Q: The target is a DUF2249 domain-containing protein from Halobacteria: MAEQQLDLREIPPPQRHPKIFDAFEELESGEALTLINDHEPKPLYHQMSAEIESFDADGYTVDRVGQNEFIARLPKK

The starting antibody Fv, numbered sequentially along its heavy (HC) and light (LC) chains, is: VH: QVQLVQSGAEVKKPGASVKVSCKASGYTFTDLYIHWVRQAPGQGLEWMGEINAKNGKTNYNEKFNTRVTMTRDTSTSTVYMELSSLRSEDTAVYYCVLRLRQIFGNVEIYWGQGTTVTVSS VL: DIQLTQSPSFLSASVGDRVTITCSASTSIYSVEWYQQKPGKAPKLLIYTTSKLASGVPSRFSGSGSGTEFTLTISSLQPEDFATYYCHQRSSNPRTFGQGTKLEIK

Backbone model:
Amino acid sequence: MAEQQLDLREIPPPQRHPKIFDAFEELESGEALTLINDHEPKPLYHQMSAEIESFDADGYTVDRVGQNEFIARLPKK
Amino acid sequence: QVQLVQSGAEVKKPGASVKVSCKASGYTFTDLYIHWVRQAPGQGLEWMGEINAKNGKTNYNEKFNTRVTMTRDTSTSTVYMELSSLRSEDTAVYYCVLRLRQIFGNVEIYWGQGTTVTVSS
Amino acid sequence: DIQLTQSPSFLSASVGDRVTITCSASTSIYSVEWYQQKPGKAPKLLIYTTSKLASGVPSRFSGSGSGTEFTLTISSLQPEDFATYYCHQRSSNPRTFGQGTKLEIK
């Protein structure tokens, strides 16, 4: 799978959204950005749904894979 | 080192089809997209679509959707763009384009040398 | 489709001049890219994600903007900079290009 991955736990909070949006912009149609985070990124999902035309909100998934480990998948149309 | 080499110039009559090839070298043919962009004489650039070089998935510009077909041959690291029902306004230089995303966020773009397609009666 | 309109379409300038080219999008987009094309050659990437300089591109090139308005600036024109410049969006399909800005020697 041509997946791009960002581990937000390694990124200072003020830099997270710019890095997420830049990485998402680089995706090709049909690819997805995978985020690793210490919590479910609900504010990000709502922001992308409202602001990013190419975000496939219906394909969004989030899985808890550890006590403080969440994996979110952000698909691009 | 990365190189995209396209097939030679074509002269076609209206209503015919053309199939342009693009051979990639100097890079491992993997889960990457090859794009096709055309440029009519004296005009700007027009994106036609893309194909995933590994699995063959395509996304076409709706303007060309019924006339364009993109395919690939992984054994020869070659992608193809076929445009049917040619019209005089399809006269253009056709480019294949590869975009590489590096681990550090840098972007490299490689263009083929271009293939001139002339449609005239 | 997102239309990109460049201004000006044609520009005459001298070596050493500062030049600014604008790209207006028909709706808000996240970013643009800028390409340089010389006659008989394929385009060359200059700027991606609005303001990031592509590898090997001189620092006299810079980009800025957001929303619907983006700019390419060349701070001091060199003889090799006379070319046609295109803005490009890949935020939404179909991907589209501006109509181009031809930059010529005055």

A: All structures and binding effects here are computed predictions, not measurements.

Q: What does the first step, HC Y33F/Q102L with LC Y48R, do?

A: It ranks better and becomes the reference. At LC framework position 48, tyrosine only grazes the target's E26, whereas arginine forms a salt bridge with it. HC F33, in CDR-H1, keeps the packing on target E28 and E31 but gives up a hydrogen bond to the backbone of target S29, which gains bonds from HC E50, HC N59 and LC N93. HC 102 has no stable contact either way. The new charge pair plausibly helps, though no mutation is isolated.

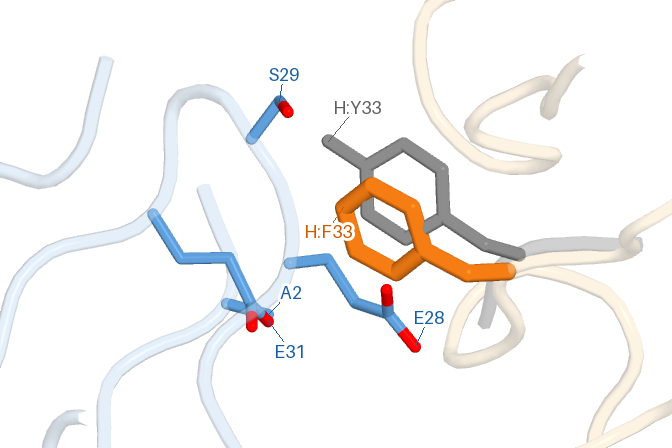
HC Y33F near target E28, S29 and E31, with the old side chain gray, the new one orange and target residues blue. These views use one predicted model apiece and draw its polar contacts as dashes; the text goes by what most predictions agree on, which may be fewer bonds.

Q: What about HC N59D/R101Q/V107M with LC K52V?

A: This ranks far worse, with no reliable binding pose. In the reference, HC R101 and LC K52 form salt bridges with target E31 and D22, HC N59 bonds to target S29, and HC V107 rests on target E26. Removing two positive charges and adding a negative one probably suits this acidic surface poorly.

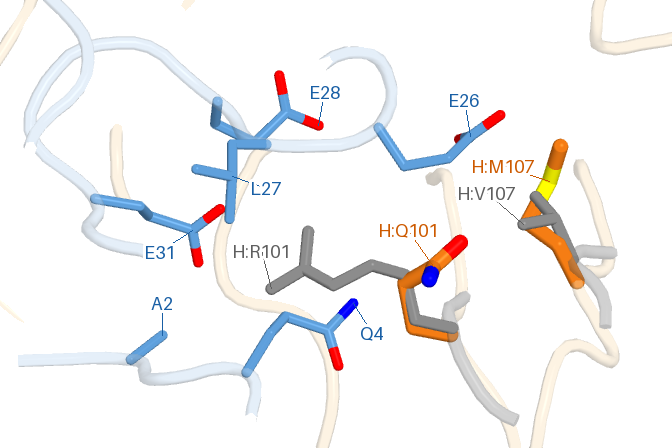
HC R101Q/V107M overlaid on the reference pose, near target Q4, E26 and E31.

Q: And HC D31K/R101K/G105D with LC S92K?

A: The combination is predicted to bind better and is carried forward. In CDR-L3, LC K92 turns a hydrogen bond with target E53 into a salt bridge. HC K101 still lies against target Q4 but loses arginine's contacts with E26 and E31, while HC 31 and 105 make no lasting contact. The bonds from HC N59 and LC N93 to target S29 also go, so the contacts explain the gain only partly.

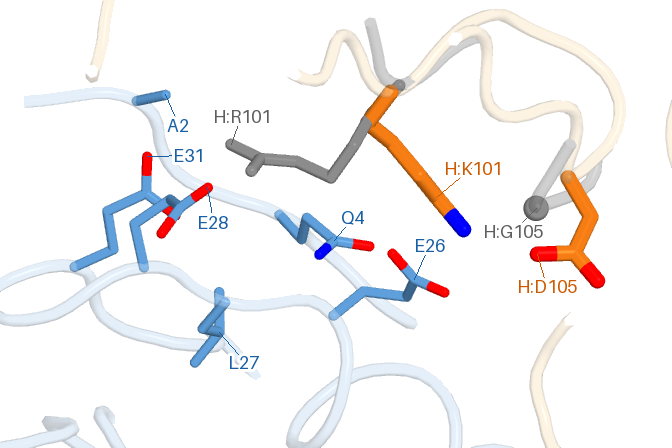
HC R101K/G105D near target Q4, E26 and E31.

Q: How does HC V107I with LC Y30L/E33D/S91D fare?

A: It ranks far worse, and no dependable complex emerges. LC Y30, in CDR-L1, normally covers F21, D22 and E25 on a target helix and hydrogen-bonds to D22, which leucine cannot do. LC S91D puts an acid where serine bonds to target E25. Either could be costly, though the milder changes near target E26 cannot be cleared.

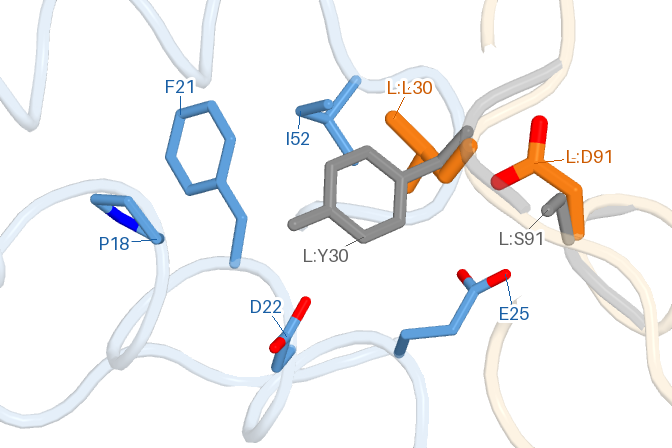
LC Y30L/S91D overlaid on the reference pose, near target F21, D22 and E25.

Q: What happens with HC F33Y/R99M and LC Y30R/S91F?

A: Binding is predicted to be far worse, and the pose is uncertain. HC 33 merely regains its original tyrosine, but methionine cannot keep HC R99's salt bridge to target E26. The LC Y30 ring and LC S91 hydroxyl also disappear, and an arginine facing the acidic helix does not rescue the set.

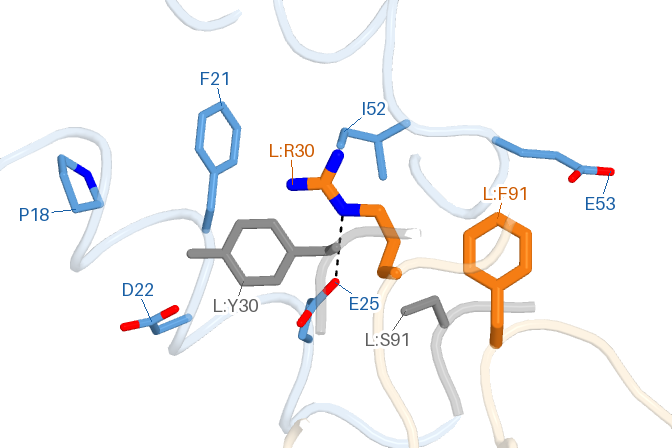
LC Y30R/S91F near target F21, D22 and E25.

Q: What of HC V107I with LC R90V/K92R/R95S?

A: These are predicted to be strongly deleterious, leaving no trustworthy pose. In the reference, LC R90 bridges to target E26 and E28 and bonds to the E25 backbone, while LC R95 also pairs with E28. Losing both CDR-L3 arginines seems a likelier cause than the two conservative swaps.

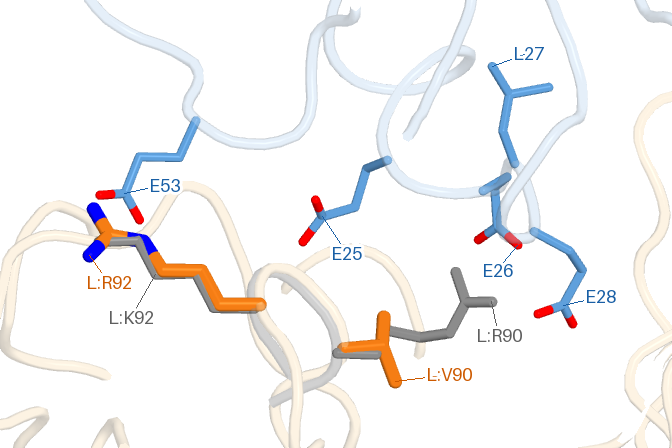
LC R90V/K92R overlaid on the reference pose, near target E25, E26, E28 and E53.

Q: Where does HC N59L/R99A/V107L with LC R48Y land?

A: It ranks far worse, without a convincing placement on the target. HC N59 and V107 make only slight contact beforehand, but HC R99 and LC R48 both form salt bridges with target E26. Taking both partners from that glutamate probably matters most.

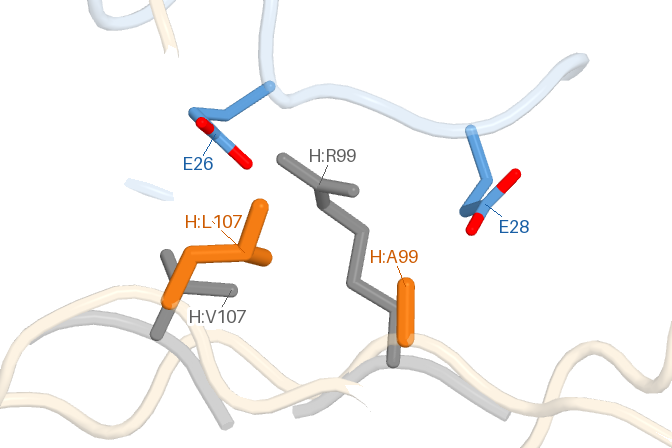
HC R99A/V107L overlaid on the reference pose, near target E26 and E28.

Q: What does LC N93K do alone?

A: It is predicted to be beneficial and joins the reference. The asparagine has no stable contact, whereas the longer lysine reaches a target loop and hydrogen-bonds to S29. Neighboring LC K92 loses its salt bridge to target E53, so that pair appears dispensable.

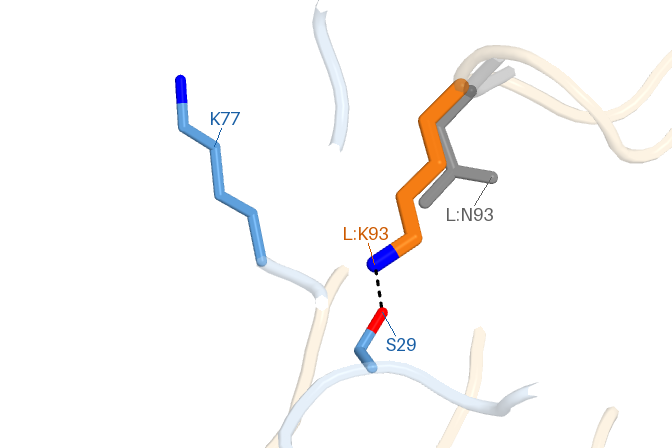
LC N93K near target S29 and K77.

Q: And HC E108K?

A: It is predicted to be neutral and is not kept. Neither side chain at this CDR-H3 position engages the target, suggesting that positive charge is not useful just anywhere.

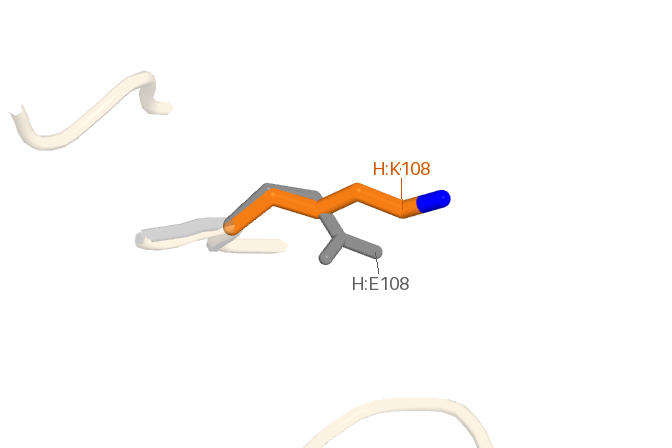
HC E108K, with no target residue close enough to show.

Q: How about HC N59V/L100G with LC K52T/R95K?

A: That step ranks worse. LC K95 preserves the salt bridge to target E28, but LC T52, in CDR-L2, loses the one to D22. The HC mutations remove little direct contact. Although HC L102 now touches target E26, LC R90 loses its packing and salt bridge there, and LC Y30 stops packing on target D22. The cost may be spread across these losses.

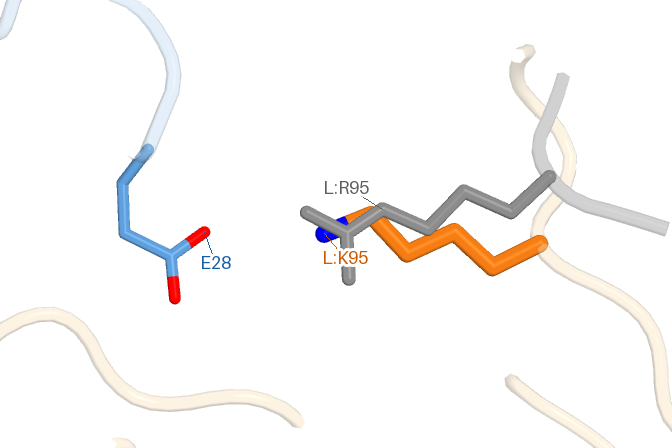
LC R95K beside target E28.

Q: What comes of LC R95Y?

A: It is predicted to bind far worse. Tyrosine gives up the salt bridge to target E28 and only brushes S29. LC R90 also loses its packing on target E26 and its bonds to the E25 and E26 backbone, and new CDR-H3 contacts do not compensate. This single mutation suggests that the charge at LC 95 both pairs with E28 and helps seat its loop.

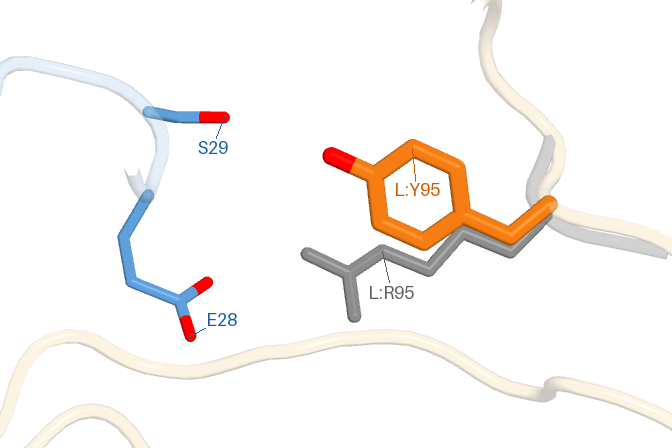
LC R95Y near target E28 and S29.

Q: What is the result of HC V107L with LC Y30I/T49S/S91T?

A: It ranks worse. LC I30 still packs against target F21 and E25 but loses tyrosine's hold on D22, and HC L107 makes less contact with target E26. LC T91 keeps the bond to target E25, and LC S49 adds one to E26. HC K101 gains a salt bridge while HC R99 and LC K52 lose theirs, so similar side chains appear to unsettle the wider network.

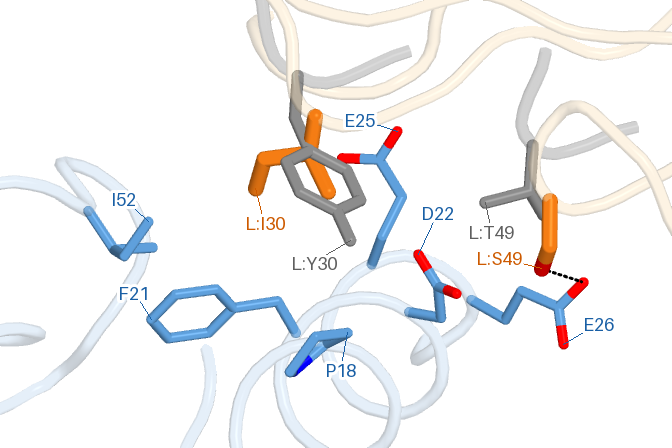
LC Y30I/T49S near target F21, D22, E25 and E26.

Q: And HC L32F/F33V with LC R90K?

A: Predicted binding is worse. LC K90 keeps the salt bridge to target E26 but not E28, and sits near the like-charged target K76. Arginine's broad guanidinium group may serve several partners better. HC V33 also loses packing on target S29, and HC 32 loses a faint contact with target M1, so the cause may be shared.

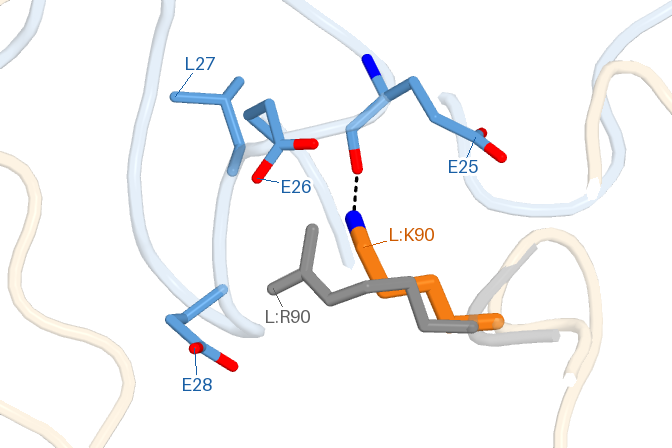
LC R90K near target E25, E26 and E28.

Q: What does HC N106E change?

A: It ranks about the same, and the reference stands. Neither residue holds a contact with the target, which probably explains why an extra acid is tolerated here.

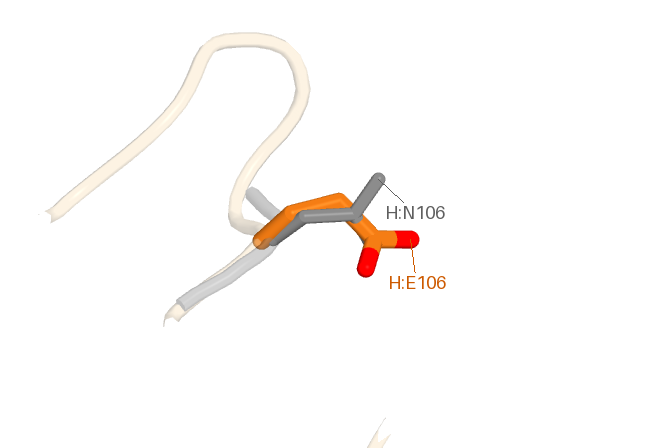
HC N106E, with no target residue near enough to draw.

Q: How does HC F33A/N59R/R99Y turn out?

A: It ranks far worse. HC Y99 packs against target E28 instead of pairing with E26, and LC R90 loses its E26 salt bridge too. HC A33 no longer reaches target S29, and HC R59 finds no partner. Weaker charge pairing at E26 is a plausible cause.

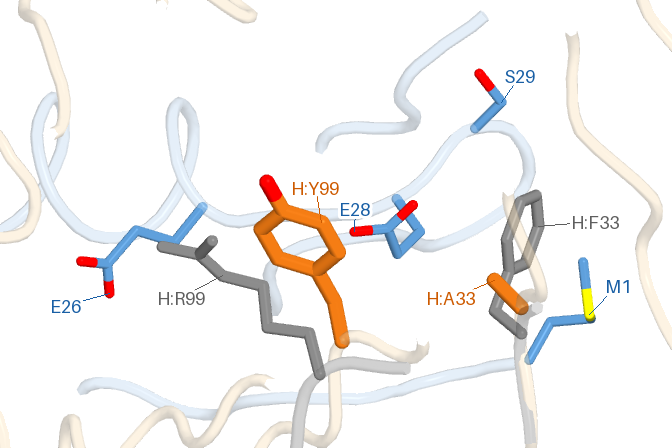
HC F33A/R99Y near target E26, E28 and S29.

Q: Which design is best overall?

A: The one combining HC D31K/Y33F/R101K/Q102L/G105D with LC Y48R/S92K/N93K. It ranks far better than the start, and its predicted interface is moderately confident: VH: QVQLVQSGAEVKKPGASVKVSCKASGYTFTKLFIHWVRQAPGQGLEWMGEINAKNGKTNYNEKFNTRVTMTRDTSTSTVYMELSSLRSEDTAVYYCVLRLKLIFDNVEIYWGQGTTVTVSS VL: DIQLTQSPSFLSASVGDRVTITCSASTSIYSVEWYQQKPGKAPKLLIRTTSKLASGVPSRFSGSGSGTEFTLTISSLQPEDFATYYCHQRSKKPRTFGQGTKLEIK

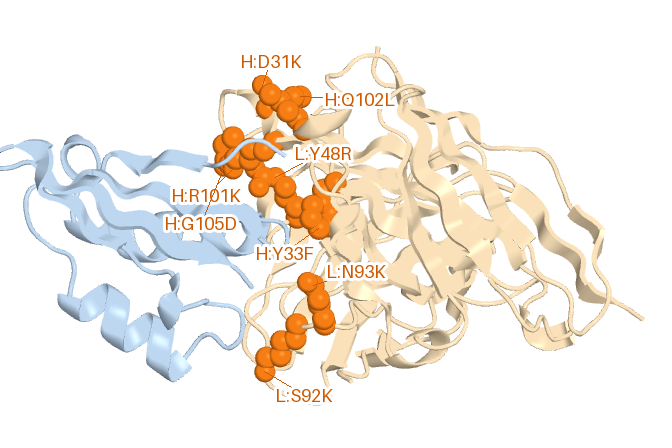
The final complex, with the target pale blue, the binder pale orange and mutated side chains as orange spheres.

Q: What does this target want from a binder?

A: The predictions favor positive side chains placed directly against its acidic helix and adjoining loop: HC R99 and LC R48 at target E26, LC R90 between E26 and E28, LC R95 at E28, and LC K52 at D22. They also favor aromatic packing by LC Y30 and HC F33, small hydroxyls at LC 31 and 91 for target E25, and LC K93 reaching target S29. Only LC 93 and 95 among these are tested singly.

The predictions argue against stripping those salt bridges or shrinking the aromatic rings, while charge changes at the noncontacting HC 106 and 108 make little difference.